Substitutions in a minibinder against proline iminopeptidase

The target was a proline iminopeptidase protein from the Terrabacteria group.

Target sequence: MGNKVNGIYYELYENDSSKRNLVFIHGSGCNHEFLYPLAKELKEFNCYLIDLPGHGESDKQKCDSVDDYIHGVSKFVKQLENVTIIGHSLGGAVCLGVAARRIRSVKKAVILNSGAKFDHVDKNFKNKVLRNKVDRFYLLKSCGSFFCPSMYKLFTKLESDKTLINDLKICGNIDLLNKLRKVKIPTLIITGKNEILTSVDYSEKIHELIKDSELVVVPRTRHMLPIAKRKYVGDLIRTFVRK

Starting binder sequence: MEDELLSGVDVYIINKDGNRYLFEAIIYRPGDKRYFSITYMQETLPDGTVNGDNMDEESELDPDESQEEVKRFFARLVADVLGAVSVEVVNINV

Co-folded model of the target and the binder:
Amino acid sequence: MGNKVNGIYYELYENDSSKRNLVFIHGSGCNHEFLYPLAKELKEFNCYLIDLPGHGESDKQKCDSVDDYIHGVSKFVKQLENVTIIGHSLGGAVCLGVAARRIRSVKKAVILNSGAKFDHVDKNFKNKVLRNKVDRFYLLKSCGSFFCPSMYKLFTKLESDKTLINDLKICGNIDLLNKLRKVKIPTLIITGKNEILTSVDYSEKIHELIKDSELVVVPRTRHMLPIAKRKYVGDLIRTFVRK
Amino acid sequence: MEDELLSGVDVYIINKDGNRYLFEAIIYRPGDKRYFSITYMQETLPDGTVNGDNMDEESELDPDESQEEVKRFFARLVADVLGAVSVEVVNINV
């Protein structure tokens, strides 16, 4: 059921017998619907699928940095208890920022196909984004493992190109490396072996800098791993949450 | 592994603004689950430059997703992403 709190829209898939709240944070140019196939594997928990500020049905807001997203999500999770934050790509970086704030309700973090600083991105792809263009063929290569009817439906619900390009520019300016030592909660880091958009070394760096963390590198997948292998990723998250 | 190949190799061909795009994909079942796998992607520019990549990716299919539906949705996806109006699909049995 959809609702809006403090300008943040969310869909809730509730399990009244559970005290554990999972908050799902989407990536660049996406909205709350993109992580639903993963959340569907985790229905024994309360699953909150949010729209970042300026996305989907959340309040329209001009966002210029990852801090705008971190602030919005931080306000959202403060209204909850016993939260595991789960973020994909840009949403993973947002999760790192939220975790570094040490909000009492946030107990665990899951970082999917992401990084704290995206400094090894393909130069041609980056240069096109700076000129307000997206290399569509490169996106197909990076996201190639989402090709089924359920994943196509997610693709038809992408935000505007303007929103996607703005998010990609924000990603190019993210630097949370100095904040990671502030993350004291258990953190699960999952990425795809064949990643080309958010390379594996980004996840390795997060794992290096967060003492209480666990890294899983999954073969035969790239950027859409949480959807392409949603049962496996769901099982990893389930085990992690219940520890 | 090629335990149970459920399709031949499907080749998707798109022409857009002088560029030619080619994708090779299969559907296979190495156990109880079916997978869609893109095995090759290629871009040919107007000057004849070819940029191609072998892929080692897989996505699990839901039990109720038919092969015809999966192929149709993939063709629609790549056309939409590339801004093309049509896709030629050729099946190559081996």
């Amino acid at each position: 059921m959809g609702n809006k709190v403090n300008g943040i829209y969310y869909e809730l898939y509730e399990n009244d017998s559970s005290k554990r709240n999972l908050v799902f944070i989407h990536g660049s140019g996406c909205n709350h619907e993109f992580l639903y196939p993963l959340a569907k594997e985790l229905k024994e928990f309360n699953c909150y699928l949010i729209d970042l500020p300026g996305h989907g049905e959340s309040d329209k807001q001009k966002c210029d940095s990852v801090d705008d997203y971190i602030h919005g999500v931080s306000k959202f999770v403060k209204q909850l208890e016993n939260v595991t934050i789960i973020g994909h790509s840009l949403g993973g970086a947002v999760c790192l920022g939220v975790a570094a704030r040490r909000i009492r309700s946030v107990k665990k973090a899951v970082i999917l196909n992401s990084g704290a600083k995206f400094d090894h991105v393909d130069k041609n792809f980056k240069n096109k984004v700076l000129r307000n263009k997206v290399d569509r063929f490169y996106l197909l290569k990076s996201c190639g493992s989402f090709f089924c009817p359920s994943m196509y439906k997610l693709f038809t619900k992408l935000e505007s190109d303007k929103t996607l390009i703005n998010d990609l520019k924000i990603c190019g300016n993210i630097d949370l490396l100095n904040k990671l030592r502030k993350v004291k909660i258990p953190t699960l880091i999952i990425t795809g072996k064949n990643e080309i958009l958010t390379s594996v070394d980004y996840s390795e760096k997060i794992h290096e800098l967060i003492k209480d963390s666990e890294l899983v590198v999954v073969p035969r997948t790239r950027h859409m791993l949480p959807i392409a292998k949603r049962k496996y990723v769901g099982d990893l998250i389930r085990t992690f949450v219940r520890k | 592994m090629e335990d149970e190949l459920l399709s031949g190799v499907d080749v998707y061909i798109i022409n857009k603004d002088g560029n030619r795009y080619l994708f090779e994909a299969i559907i296979y079942r190495p156990g109880d689950k079916r997978y869609f796998s893109i095995t090759y992607m290629q871009e040919t520019l107007p000057d004849g430059t070819v940029n191609g990549d072998n892929m080692d990716e897989e996505s699990e299919l839901d039990p109720d997703e038919s092969q015809e539906e999966v192929k149709r949705f993939f063709a629609r996806l790549v056309a939409d992403v590339l801004g093309a109006v049509s896709v030629e699909v050729v099946n190559i049995n081996v």

All structures and binding effects described here were inferred by computation, and none was measured.

Step 1. Binder glutamine 42, on strand 3, was changed to isoleucine. The glutamine had only grazed target Phe137. The variant scored below the starting design, which remained the running best. Ile42 made no steady target contact, and binder Phe23 lost its contact with Phe137. Since position 42 hardly reached the target, the cost was probably indirect.

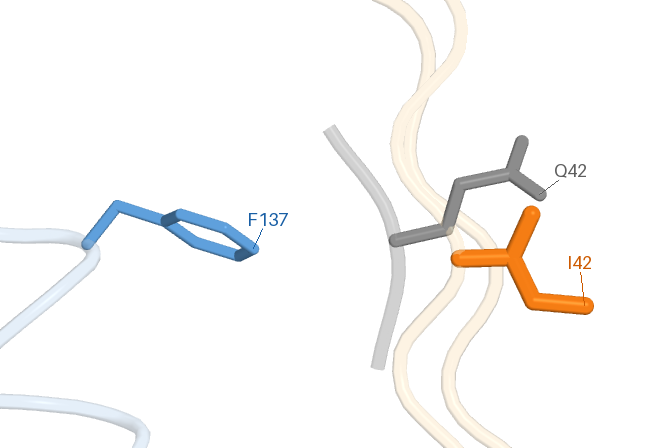
Glutamine 42 to isoleucine beside target Phe137, with the old side chain in gray, the new one in orange and the target in blue. Each close-up shows one of several predicted models, with close polar atoms joined by dashes; only those that persist from model to model count as bonds in the text.

Step 2. In helix 1 of the binder, valine 81 was changed to threonine. The valine had rested against target Arg136, Leu140 and Phe155. The calculation favored the substitution, and it entered the running best. Thr81 kept the same neighbors, while binder Leu82 reached target Phe137 and binder Asp53 moved its salt bridge from target Lys141 to Arg222. Threonine resembles valine in shape but carries a hydroxyl, which may suit a hydrophobic patch bordered by an arginine.

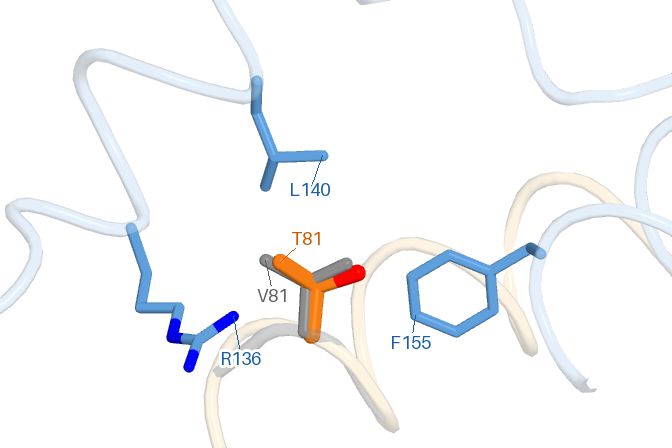
Valine 81 to threonine, with target Arg136, Leu140 and Phe155.

Step 3. The binder's loop residue glutamate 57 was changed to aspartate. In the running best, it had lightly brushed target Gly144, Ser145, Arg220, Thr221 and Arg222. The result was inferior by the score and was dropped. Asp57 hydrogen-bonded to Ser145 and the backbone of Arg222, while binder Leu77 lost contact with target Tyr152. The local contacts did not explain the decline.

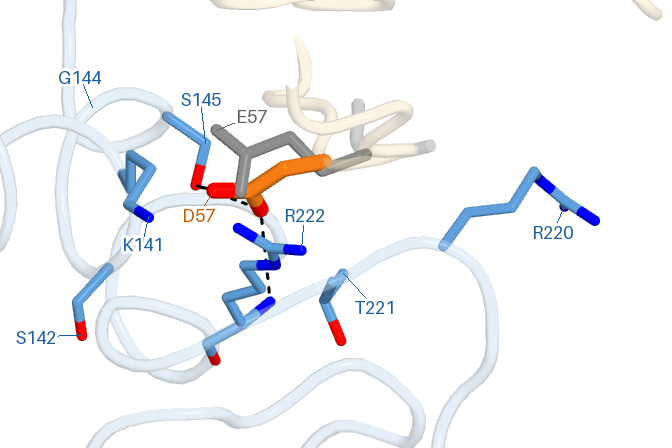
Glutamate 57 to aspartate, among target residues including Gly144, Ser145, Thr221 and Arg222.

Step 4. Farther along that loop, glutamate 60 was changed to methionine. The glutamate had lain against target Lys229 and hydrogen-bonded to the backbones of Ala228 and Lys231. This substitution was disfavored by the calculation. Met60 kept the main-chain bond to Ala228 and touched Lys231, but no longer hydrogen-bonded to it or touched Lys229. A nonpolar side chain was probably a poorer partner than an acid for this basic stretch of the target.

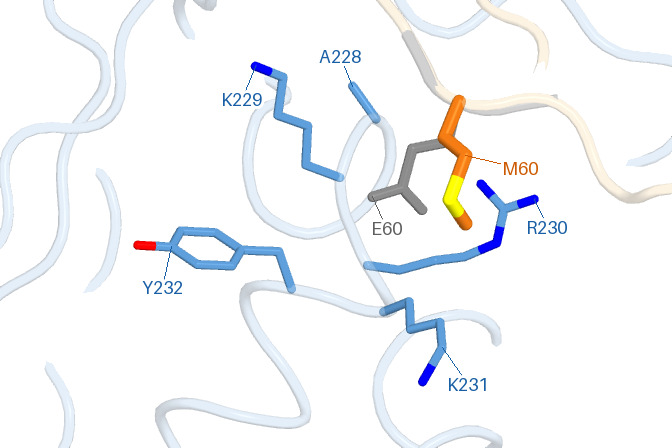
Glutamate 60 to methionine, alongside target Ala228 through Tyr232.

Step 5. Two binder loop substitutions were made together, aspartate 56 to tryptophan and glutamate 57 to tryptophan. Asp56 had touched target Arg220 and bonded through its backbone to Asn194, while Glu57 had loosely met the target loops around Ser145 and Arg222. The pair scored below the running best. Trp56 still touched Arg220 but lost the Asn194 bond, and Trp57 lay against target Lys141, Ser145 and Arg222. Replacing two acids with bulky rings near these basic residues may have been costly, though neither substitution was tested alone.

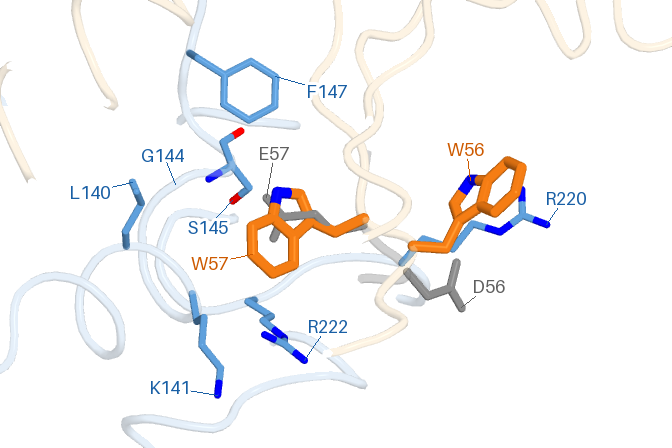
Aspartate 56 and glutamate 57 each changed to tryptophan, with target residues including Lys141, Ser145, Arg220 and Arg222.

Step 6. On binder strand 3, glutamate 43 was changed to aspartate. The glutamate had leaned on target Phe137. The variant scored far below the running best. Asp43 had no steady target contact, and binder Val78 and Asp80 lost their respective contacts with target Leu140 and Tyr152. Because the charge was unchanged, the likely cause was reach: aspartate is one methylene shorter and apparently could not meet the Phe137 ring.

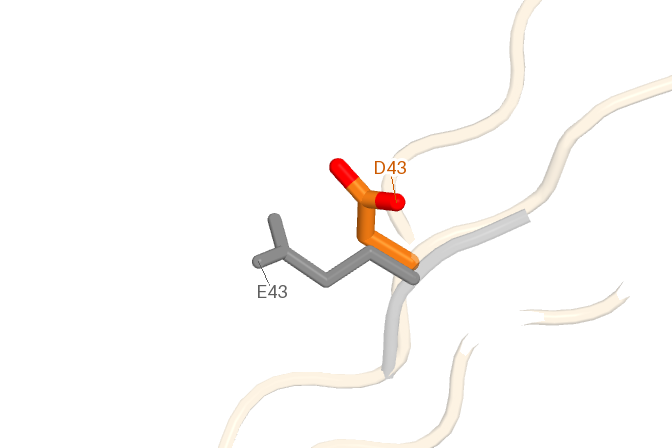
Glutamate 43 to aspartate, with the earlier binder overlaid on the new pose and no target residue near enough to draw.

Step 7. Binder glutamate 65 was changed to aspartate in a loop, and leucine 77 to phenylalanine in helix 1. Glu65 had touched target Cys148, and Leu77 had touched target Tyr152 and Phe155. The combination was superior by the score, and both substitutions joined Thr81 in the running best. Asp65 met target Pro149, while Phe77 settled against target Leu140, Phe146 and Phe155. Binder Ser59 also gained a hydrogen bond to the backbone of target Phe147. The larger ring may have filled the hydrophobic patch more fully, but this step alone could not divide the credit.

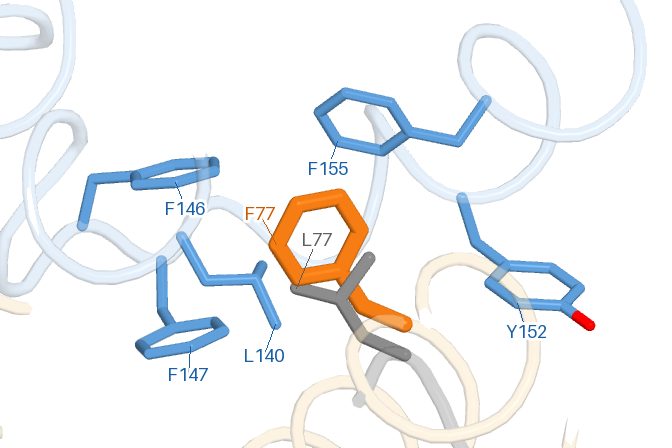
Leucine 77 to phenylalanine, with target Leu140, Phe146, Phe147, Tyr152 and Phe155.

Step 8. Binder phenylalanine 77 was changed to leucine, with Asp65 left in place. The ring had contacted target Leu140, Phe146 and Phe155. The calculation disfavored this change, so Phe77 stayed. Leu77 touched target Phe147 and Phe155 but missed Leu140 and Phe146, and binder Ile38 and Ser59 lost hydrogen bonds to target Ser145 and Phe147, respectively. This comparison isolated a contribution from Phe77, plausibly through its reach toward Phe146.

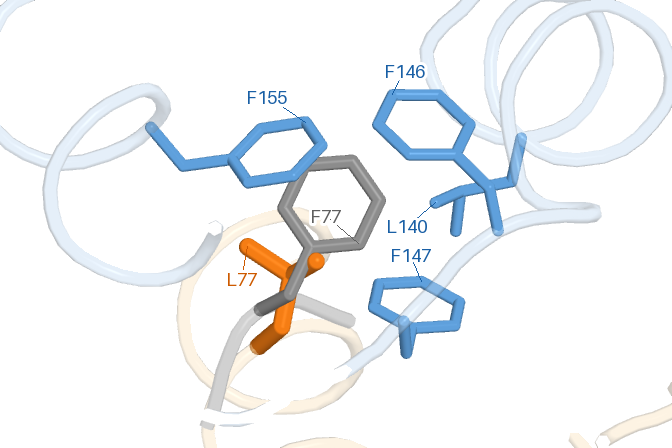
Phenylalanine 77 to leucine, with target Leu140, Phe146, Phe147 and Phe155.

Step 9. The binder received glutamate 57 to aspartate together with phenylalanine 77 to leucine. In the running best, Glu57 now hydrogen-bonded to target Asn194 and formed a salt bridge with Arg222, while Phe77 met target Leu140, Phe146 and Phe155. By the score, the double variant was inferior. Asp57 bonded to the backbone of Arg222 but lacked the salt bridge and the Asn194 bond, and Leu77 again missed Leu140 and Phe146. Given step 8, the leucine could have been enough to account for the decline.

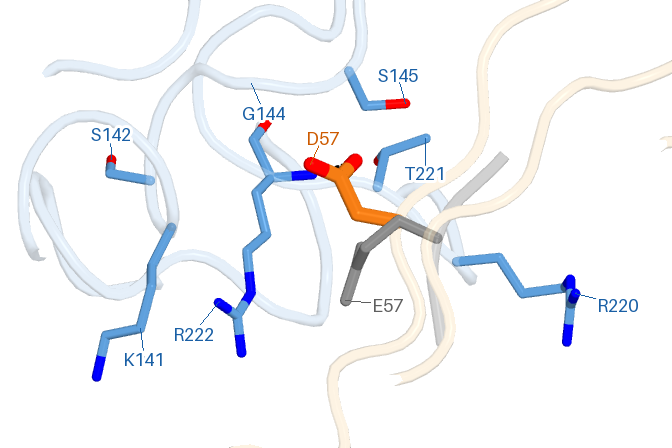
Glutamate 57 to aspartate, near target residues including Lys141, Ser145, Thr221 and Arg222.

Step 10. At two binder loop positions, glutamate 57 was changed to glutamine and aspartate 65 to lysine. Glu57 had paired with target Asn194 and Arg222, and Asp65 had rested on target Pro149. The design scored below the running best. Gln57 stayed beside Arg222 without the salt bridge or the Asn194 bond, and Lys65 touched target Phe147. Binder Asp62 also lost its salt bridge to target Lys231. Making the binder less negative probably suited this basic surface poorly, although the two effects were not separated.

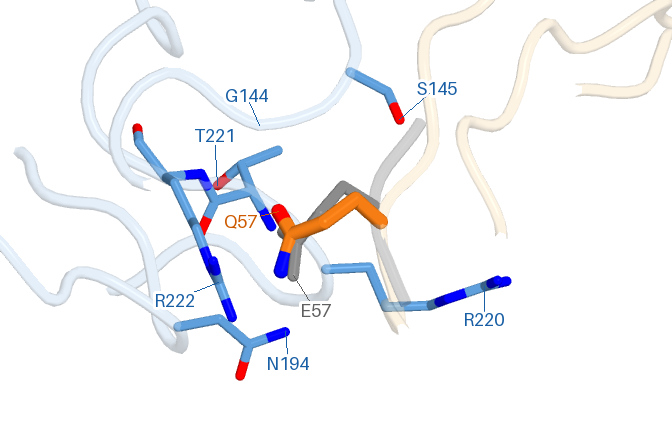
Glutamate 57 to glutamine, with target Gly144, Ser145, Asn194 and Arg220 through Arg222.

Step 11. Binder glutamate 57 was changed to aspartate on its own. Besides bonding to target Asn194 and Arg222, the glutamate had touched Gly144, Arg220 and Thr221. The variant scored about level with the running best, which kept Glu57. Asp57 gave up Asn194 but retained the Arg222 salt bridge and hydrogen-bonded to target Ser145. That salt bridge, which Asp57 had lacked in steps 3 and 9, may explain why the shorter acid was tolerated here.

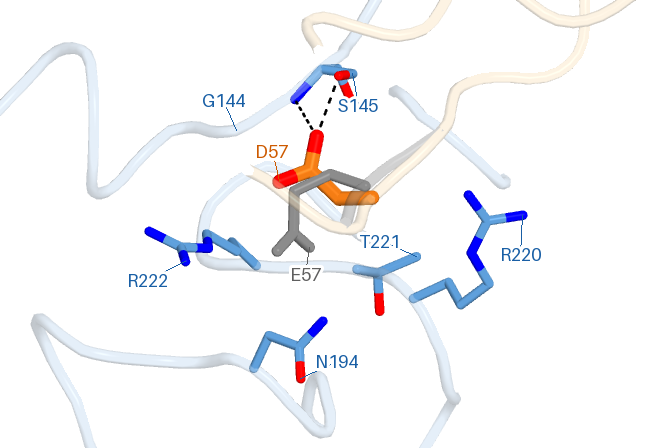
Glutamate 57 to aspartate, with target Gly144, Ser145, Asn194 and Arg220 through Arg222.

Step 12. Binder methionine 55 was changed to isoleucine in a loop, and phenylalanine 73 to isoleucine in helix 1. Met55 had lain along target Lys141 and Arg222, and Phe73 among target Phe147, Tyr152 and Phe155. The pair was disfavored by the calculation. Ile55 only skimmed Arg222, while Ile73 kept Phe147 and Tyr152 but exchanged Phe155 for target Pro149. The shorter, branched side chains may have fitted less well at either site or at both.

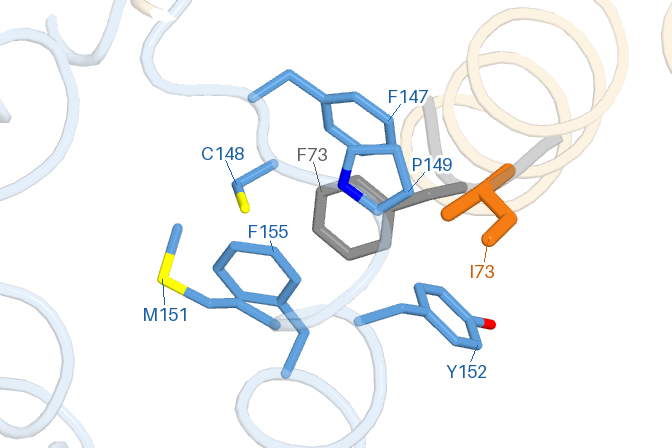
Phenylalanine 73 to isoleucine, with target residues including Phe147, Pro149, Tyr152 and Phe155.

Step 13. On binder strand 3, phenylalanine 36 was changed to methionine. Its ring had sat against target Phe147. The calculation showed no clear preference, and Phe36 was retained. Met36 made only glancing contact with target Ser145 and Phe146, while binder Glu60 gained a hydrogen bond to the backbone of target Lys231. The ring contact at position 36 therefore appeared dispensable, at least with another nonpolar residue in its place.

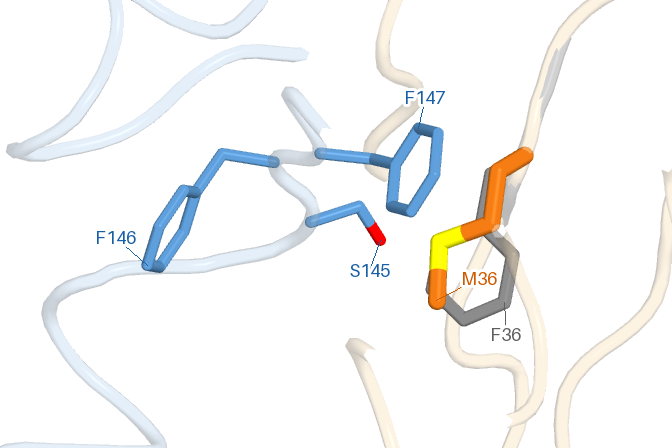
Phenylalanine 36 to methionine, with target Ser145, Phe146 and Phe147.

Step 14. Binder phenylalanine 36, still resting against target Phe147, was changed to arginine. This variant was inferior to the running best by the score. Arg36 hydrogen-bonded to the backbone of Phe147 and, through its own backbone, to target Ser145. Binder Glu60 gained hydrogen bonds too, but binder Ser59 lost its bond to Phe147. Since methionine had been tolerated, the penalty more likely came from placing a charge beside aromatic residues than from losing the ring.

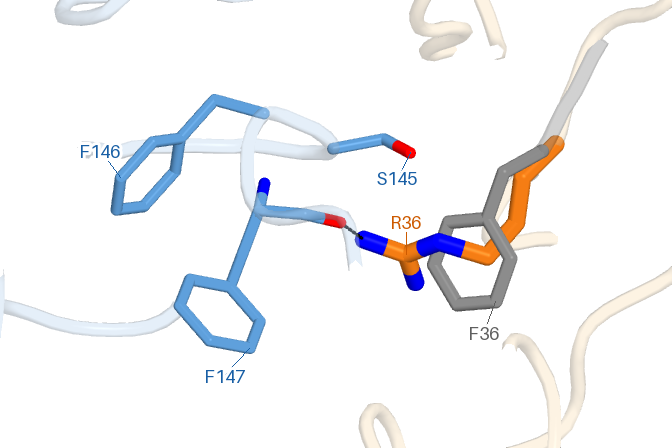
Phenylalanine 36 to arginine, with target Ser145, Phe146 and Phe147.

Step 15. Binder glutamate 43 was changed to glutamine, and phenylalanine 77 to leucine. Glu43 had touched target Phe137, and Phe77 had touched target Leu140, Phe146 and Phe155. The score was essentially unchanged, and the running best stood. Gln43 kept the Phe137 contact, consistent with length mattering more than charge there. Leu77 met both Phe155 and Phe146, the latter of which it had missed in steps 8 and 9. Either that contact or a benefit from Gln43 could have offset the cost seen earlier for leucine.

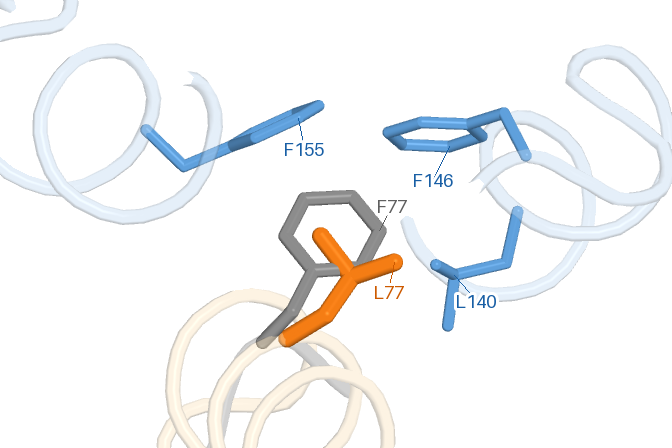
Phenylalanine 77 to leucine, with target Leu140, Phe146 and Phe155.

The overall best was the design from step 7, carrying glutamate 65 to aspartate, leucine 77 to phenylalanine and valine 81 to threonine. It scored far above the start, and its interface was predicted with confidence.

Final binder sequence: MEDELLSGVDVYIINKDGNRYLFEAIIYRPGDKRYFSITYMQETLPDGTVNGDNMDEESELDPDDSQEEVKRFFARFVADTLGAVSVEVVNINV

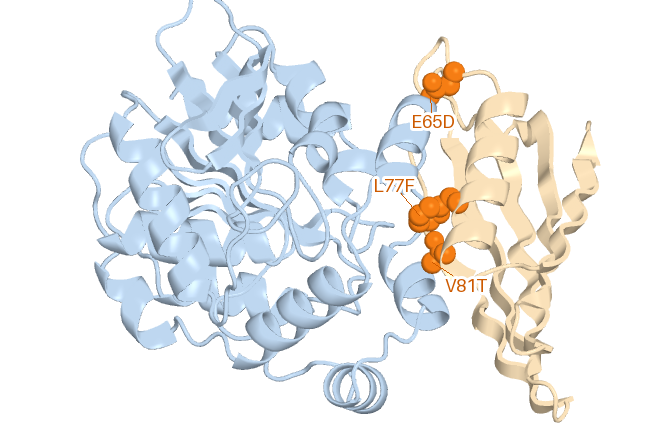
The final complex, with the target in pale blue, the binder in pale orange and side chains that differ from the start as orange spheres.

The predictions favored a binder that matched two kinds of target surface. The first was the hydrophobic patch of target Phe137, Leu140, Phe146, Phe147, Tyr152 and Phe155, covered by binder residues including Phe23, Met41, Phe73 and Phe77. Here the calculation preferred phenylalanine at binder position 77, threonine at 81, and a side chain at 43 as long as glutamate or glutamine. Position 36 accepted either phenylalanine or methionine.

The second was the basic surface of target Lys141, Arg220, Arg222 and Lys229 through Lys231, which formed modelled salt bridges with binder Asp53, Asp56, Glu57, Glu58 and Asp62. The predictions favored keeping this binder segment acidic, including Glu60, with glutamate more dependable than aspartate at 57. The separate value of binder Asp65 remained unknown. The calculation argued against aspartate at binder position 43 above all, and also against arginine at 36, isoleucine at 42, methionine at 60, and the paired substitutions that removed loop acids or put isoleucine at 55 and 73.